# A nanobody against the helical face of a Vibrio DUF559 protein

Near the C-terminus of a DUF559 domain-containing protein from the *Vibrio harveyi* group, a helix presents a run of charged side chains followed by a hydrophobic patch. That face and its neighboring loops formed the surface covered by a 117-residue nanobody.

Target sequence: MTTAVSPNDILKALSKRPKNHQQKRSANPRKAKDALHARVAKQLIGLPKPEAEVMFHPERKWRLDYAWPSKKVALEVHGATHSGGRHTRGTGYAADREKMNEAQLLGWIVIEVTTDNIGLLRDWIERAFLVSARKY

Starting nanobody: EVQLVESGGGLVQTGGSLRLSCTASGSTFGLSGLGWYRQVPGTQYELVAGIGSRNKTFYEDSVKGRFTISRDNAKNTLYLQMNSLKPEDTGMYYCAGASLFEPGLSWGQGTQVTVSS

Structure prediction before any mutation:
């Protein structure tokens, strides 16, 4: 049984994230990432609280950004502006695709959002919950 | 603790209409998405229609255009308007919310819909 996400859960999640003092002086990727996750938490207010950084695979060290394991619903949050060219080639991209395929083959409903579509997150998660309930 | 009570089922002829209602007590009905499910005994539950907390609706393909889901948050009530009913729509109909958990999930008693040829 999970509890519902509250405004305090948003504040608590932000306070637990690693700090980097260098980020005050540049276009700040960590500040943008923290803001994105705060928007995620805001979208989820009133829904069961997800677990963060969930390991789902019996052999691999992959982690889902957020998950509701009892429903087998996963949420992946992608910062659209952080590619920087380093993930342009097959290693990082291919590994991400492998991770998502394996999660789906293990029965997870996977929802992925970026800054561009995060406004749809609540609708997708609510639908995923309803779809997963039919397996009862 | 949420209690869900379905009503409005009955016996109708092919082509007929029914309006199902689901009333919730003891919880914040309007903070989650809601759905209608149906089951023929001995089969798995089928999600028929859903409506999100922001009124985004979705339907199983076989009922699209014939069924309309709606909600009244002030009355803690979910509705399913079923038109152009077919014998294949026969089953026990249940409502549930998106925030419900499978272990310990408490479905209501359901309401029977029977569509005769």
């Amino acid at each position: 049984m999970t509890t519902a996400v509250s405004p305090n859960d948003i504040l608590k999640a932000l306070s637990k994230r690693p700090k980097n003092h260098q980020q005050k002086r540049s276009a700040n990727p960590r500040k943008a990432k923290d803001a994105l996750h705060a928007r995620v938490a805001k979208q989820l207010i009133g829904l069961p609280k997800p677990e963060a950084e969930v390991m789902f695979h019996p052999e691999r060290k992959w982690r889902l950004d957020y998950a509701w394991p009892s429903k087998k619903v996963a949420l992946e949050v992608h910062g659209a502006t952080h590619s920087g060219g380093r993930h342009t080639r097959g290693t990082g991209y291919a590994a991400d695709r492998e991770k998502m395929n394996e999660a789906q083959l293990l029965g997870w409903i996977v929802i992925e959002v970026t800054t561009d579509n995060i406004g749809l997150l609540r609708d997708w998660i609510e639908r995923a919950f309803l779809v997963s309930a039919r397996k009862y | 603790e949420v209690q869900l009570v379905e009503s409005g089922g009955g016996l109708v002829q092919t082509g007929g209409s029914l309006r199902l209602s689901c009333t919730a007590s003891g919880s914040t009905f309007g903070l989650s998405g809601l759905g209608w499910y149906r089951q023929v005994p001995g089969t798995q539950y089928e999600l028929v229609a859903g409506i999100g907390s922001r009124n985004k609706t979705f339907y199983e393909d076989s009922v699209k255009g014939r069924f309309t889901i709606s909600r009244d948050n002030a009355k803690n009530t979910l509705y399913l308007q079923m038109n152009s009913l077919k014998p294949e729509d026969t089953g026990m109909y249940y409502c549930a919310g998106a925030s419900l958990f499978e272990p310990g999930l408490s479905w209501g008693q359901g309401t029977q819909v029977t569509v005769s040829s």

Nothing was measured in a lab: every structure and outcome here was computed. Positions run sequentially along each chain, without antibody-specific numbering, and residues belong to the nanobody unless marked as the target's.

At the start, CDR2 covered the charged stretch. S53 hydrogen-bonded to target R122 and E126, while R54 formed a salt bridge with target D123. Farther along, F58 lay against target R127 and L130, and framework residues Y37 and L47 also met that leucine.

## Along the helix and its flanks

The first candidate combined G35N in CDR1 with S53N in CDR2. As I read the prediction, this was a large loss for binding. G35 had only grazed target L130, while S53 had made its hydrogen bonds with a compact hydroxyl. The variant could not be placed reliably on the target. Either larger asparagine might have crowded its site, and neither was kept.

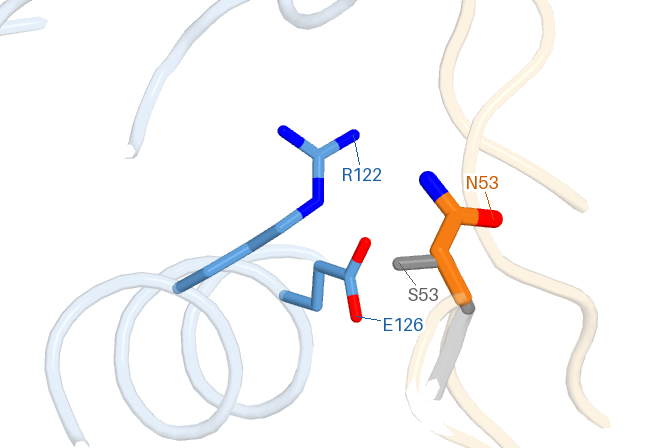
S53N, laid onto the parent's pose near target R122 and E126, with the old side chain gray, the new one orange and the target blue. Each close-up shows one of several predicted models, with close polar atoms joined by dashes; the text counts only contacts that most of the models share.

Next came G50M and F58Y, both in CDR2. Relative to the parent sequence, the pair was predicted to bind worse. Methionine reached target R127 and L130, where glycine had only brushed the leucine, but the ring at 58 lost its own contact with that leucine. R54 also traded its salt bridge for a hydrogen bond to target Q43. The methionine may have competed with the ring for space. Both changes were dropped.

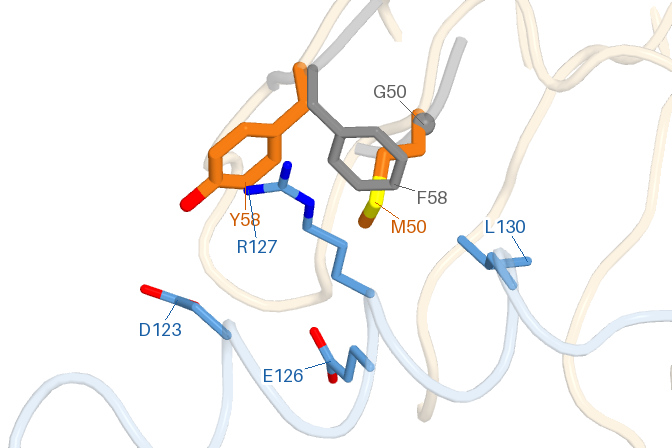
G50M and F58Y beside target D123, E126, R127 and L130.

For A98F and F101Y in CDR3, the computed verdict was a neutral change. F98 extended alanine's contact with target F129 to target E126 and L130. Meanwhile, position 101 left target T2 and K71 and merely skimmed target M1. Added and lost packing may have canceled out, and the parent sequence stayed.

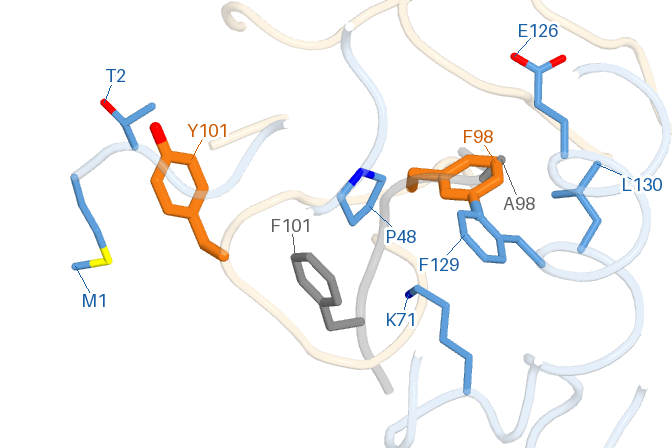
A98F and F101Y with target M1, T2, K71, E126, F129 and L130.

L34K and G35E in CDR1, together with F101S in CDR3, were predicted to strongly disfavor complex formation. Positions 34 and 35 had lightly touched target L130, and F101 had rested on target T2 and K71. No dependable pose emerged. Burying charges near a leucine could be costly, as could losing the ring, and all three changes were discarded.

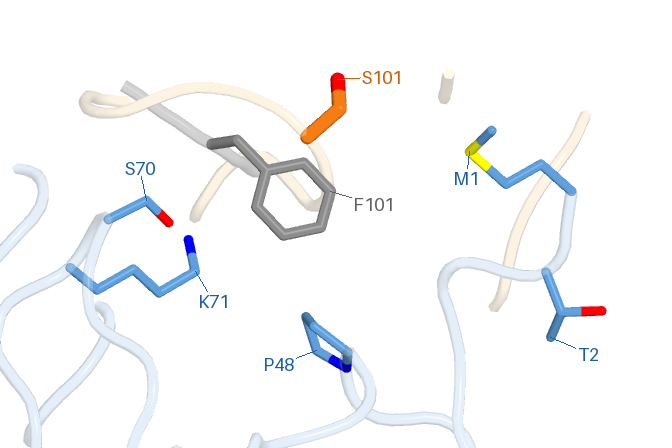
F101S near target M1, T2, P48, S70 and K71.

Carrying L31M in CDR1 and F58A in CDR2, the modelled complex appeared far less stable than the parent's, and its arrangement was uncertain. L31 had bonded to target R122 through its backbone, which methionine could in principle also do. Alanine, however, could hardly replace a ring spanning target R127 and L130. That made F58A the likelier culprit in this rejected pair.

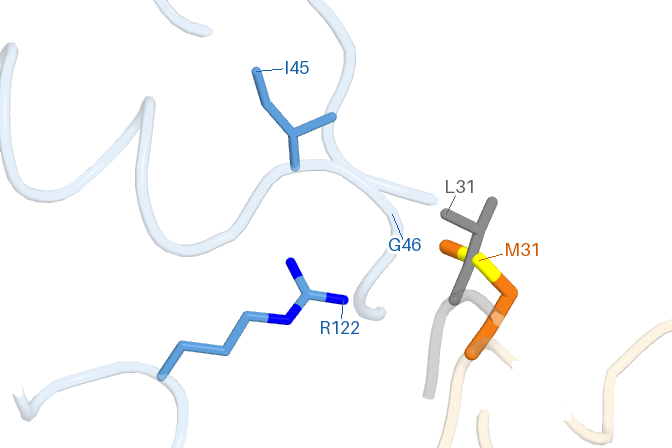
L31M beside target I45, G46 and R122.

## CDR3 and the loops beside the helix

The next candidate joined G52T in CDR2 to P103E and G104R in CDR3. The way I see it, this was a predicted gain for binding. Where glycine had scarcely reached target E126, T52 packed against target D123 and E126 and hydrogen-bonded to the aspartate. Proline had lacked a steady partner, but E103 hydrogen-bonded to target S70 and, through its backbone, target K71. Position 104 still made no lasting contact.

The new bonds plausibly outweighed the loss of S53's bond to target R122 and R54's salt bridge, though no single change can take the credit. All three entered the parent sequence.

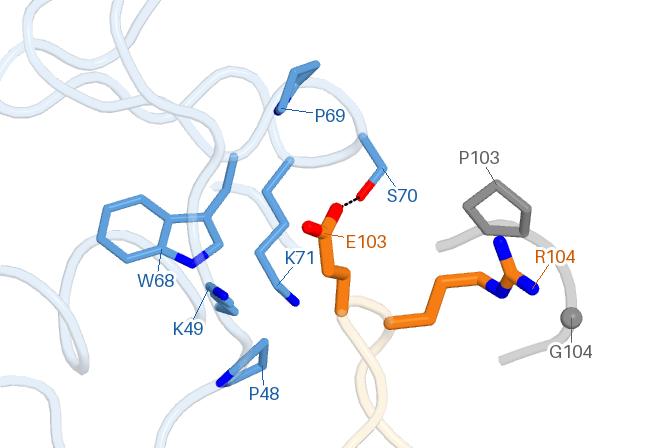
P103E and G104R near target P48, S70 and K71, with the old binder laid onto the new pose.

With G35F in CDR1 and L100H in CDR3, the nanobody was expected to bind far worse than its new parent. G35 had sat at the edge of target L130, and L100 had brushed target G46, L47 and P48. Without a trustworthy pose, crowding at 35 and added polarity at 100 were both possible causes. Neither change was retained.

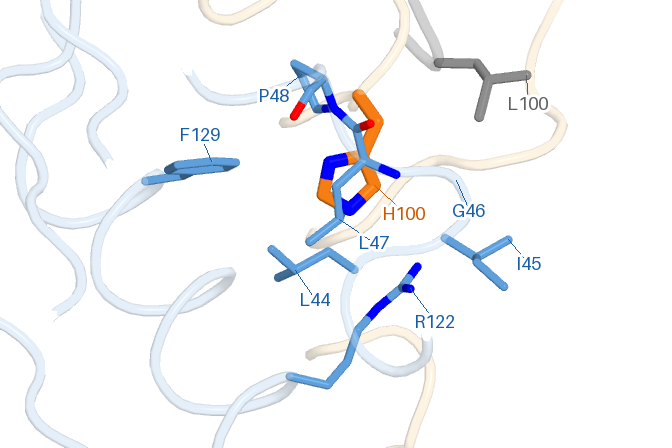
L100H laid onto the parent's pose near target G46, L47 and P48.

G35F was then paired with L100F. In summary, the prediction was a severe setback, again without a reliable pose. Keeping position 100 hydrophobic beside the target loop did not help, which pointed toward the shared change: there was probably no room for a ring at 35. The parent sequence stood.

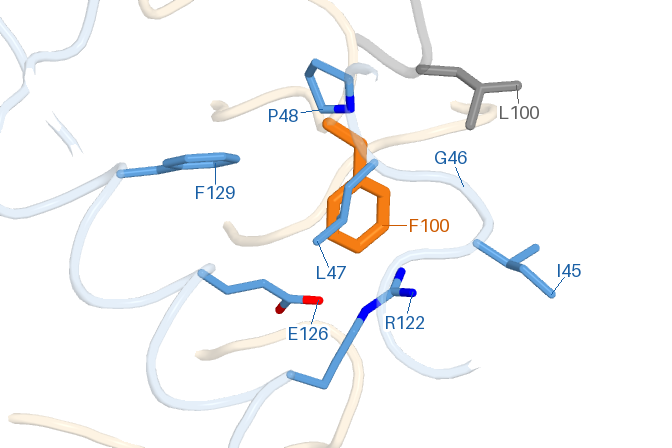
L100F laid onto the parent's pose near target G46, L47, P48 and F129.

L34I, F58W and S99R, one in each CDR, seemed to leave predicted complex formation unaffected. I34 still grazed target L130, and W58 preserved the aromatic packing on target R127 and L130. R99 lost serine's faint contact with target P48. Elsewhere, F101 gained packing and a backbone-to-backbone hydrogen bond with target G46, and E103 settled against target P48. These additions brought no net benefit, and the changes were left behind.

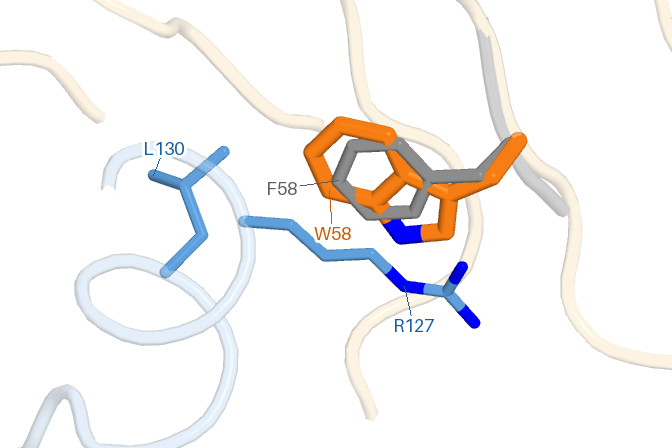
F58W beside target R127 and L130, with the old binder laid onto the new pose.

With T52I and S53N in CDR2 and L105F in CDR3, the computed complex looked much less stable, and no clear binding geometry emerged. Isoleucine removed the hydroxyl beside target D123, asparagine replaced a serine bonded to target E126, and phenylalanine enlarged a residue resting on target A133. Any of these might have spoiled a close fit, and none was carried forward.

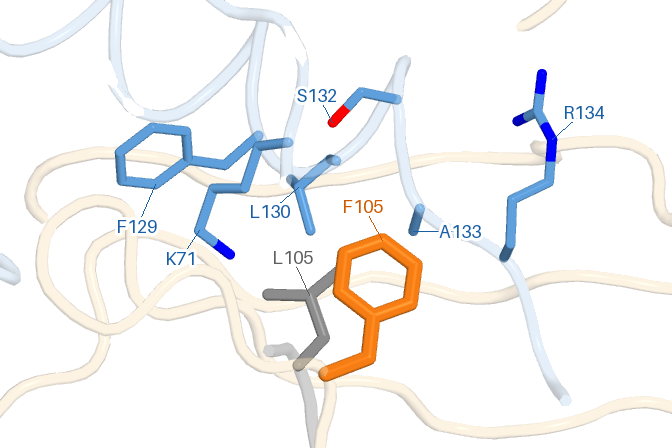
L105F laid onto the parent's pose near target F129, A133 and R134.

L34M in CDR1 and F101G in CDR3 amounted, in my reading, to a predicted gain for binding. M34 touched target L130 as lightly as leucine had. F101 had no steady contact in this parent, whereas G101 made a backbone-to-backbone hydrogen bond with target G46, and E103 added packing on target P48.

Glycine's flexibility may have eased the loop into place. Yet both contacts had also appeared in the neutral candidate containing F58W, so they do not fully explain the gain, and M34 may have contributed. Both changes joined the parent sequence.

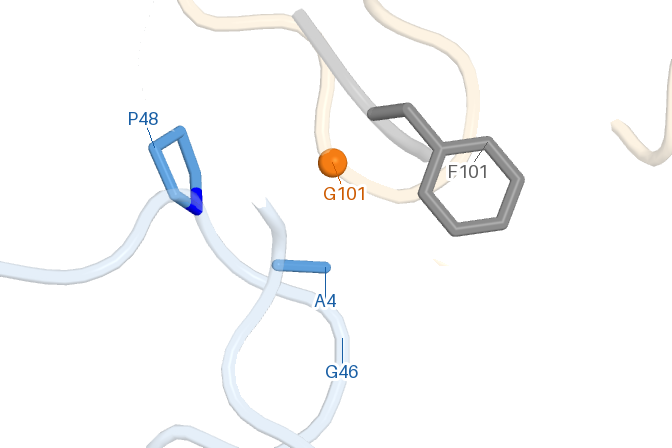
F101G near target A4, G46 and P48, with the old binder laid onto the new pose.

## CDR1 and the interface rim

Relative to that parent, G33P in CDR1 with N55G in CDR2 was predicted to bind about the same. Proline, which lacks a backbone NH, replaced glycine's backbone hydrogen bond to target E126 with packing on target E126 and L130, perhaps an even trade. Position 55 had no steady partner before or after. The pair was not adopted.

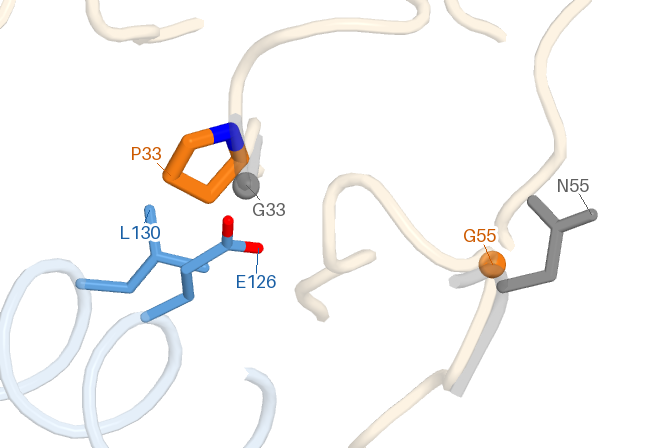
G33P and N55G with target E126 and L130.

For G33P with L100Y in CDR3, the computed result was neutral. Proline made the same exchange, while tyrosine kept leucine's contact with target G46 and also reached target A4. Extra packing at this edge apparently added little, and the parent sequence remained.

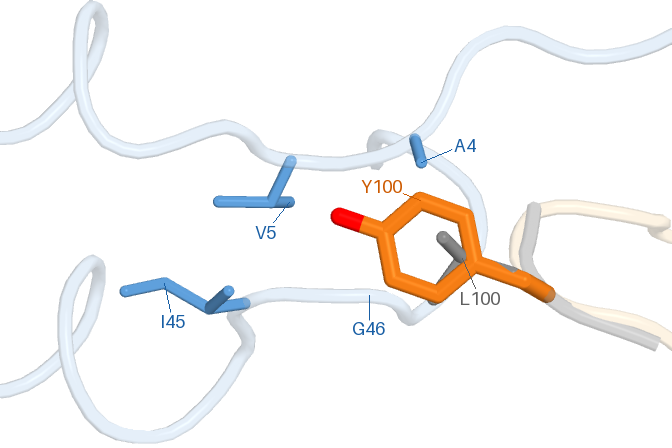
L100Y beside target A4, V5, I45 and G46.

S32A and G33P, neighbors in CDR1, seemed to leave modelled complex formation unchanged. Alanine lost serine's slight contacts with target L47 and E126, and proline again lay against the helix. The serine hydroxyl probably mattered little. Neither change was kept.

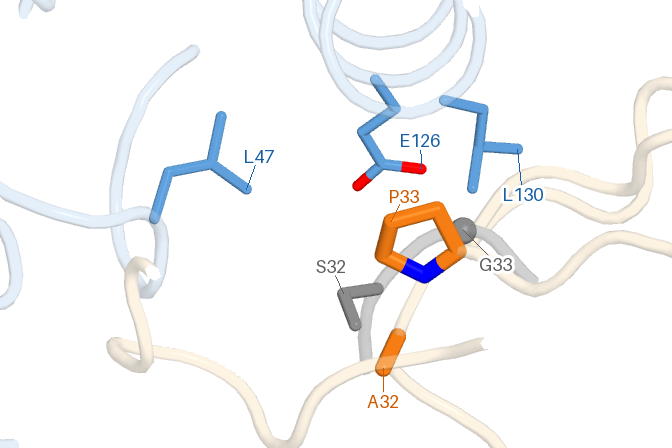
S32A and G33P near target L47, E126 and L130.

Carrying F58H in CDR2 and G101V in CDR3, the predicted complex appeared less stable than the parent's. Histidine stayed against target R127 and hydrogen-bonded to it, but lost target L130. Valine gave up the bond to target G46 for packing on target T2 and a backbone bond to target T3, while E103 came off target P48. Either reduced hydrophobic cover or a shifted CDR3 could account for the decline, and both changes were dropped.

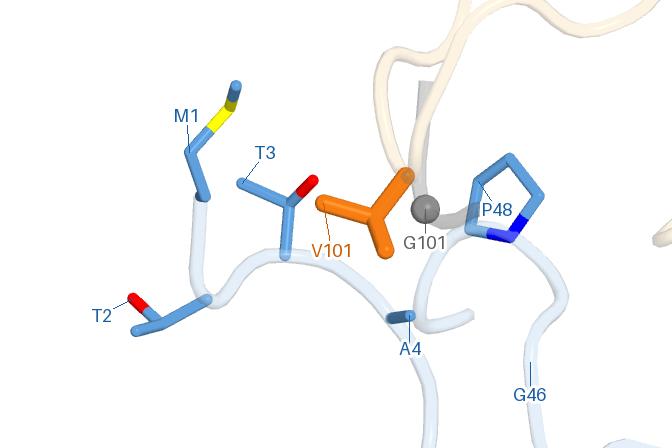
G101V among target T2, T3, G46 and P48.

## The whole interface

The best design by prediction carried L34M, G52T, F101G, P103E and G104R, and its interface was modelled with confidence.

Final nanobody: EVQLVESGGGLVQTGGSLRLSCTASGSTFGLSGMGWYRQVPGTQYELVAGITSRNKTFYEDSVKGRFTISRDNAKNTLYLQMNSLKPEDTGMYYCAGASLGEERLSWGQGTQVTVSS

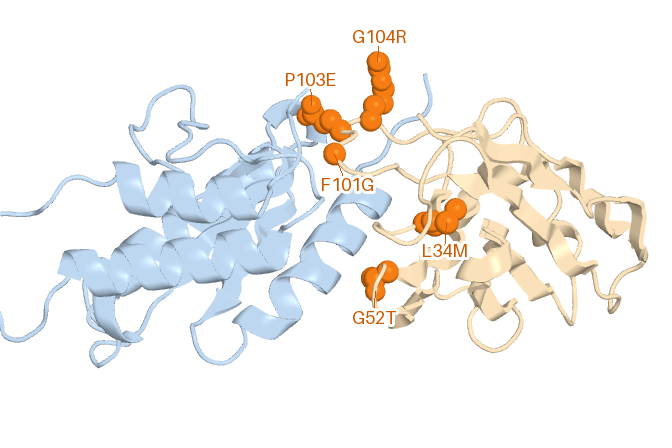
The final complex, with the target pale blue, the nanobody pale orange and the changed side chains as orange spheres.

On the charged stretch of the helix, the predictions favor small hydroxyl side chains at 52 and 53, bonding to target D123 and E126, with R54 alongside. Around target L130, they favor Y37, L47 and a hydrophobic aromatic at 58, either phenylalanine or tryptophan, that also covers target R127. In CDR3, they favor glycine at 101 near target G46 and glutamate at 103 near target S70 and K71, while L105 and W107 cover the target's tail.

The predictions argue against replacing G35, putting asparagine at 53, or letting position 58 lose its hold on target L130. Because every change came with others, these preferences remain inferences from combinations.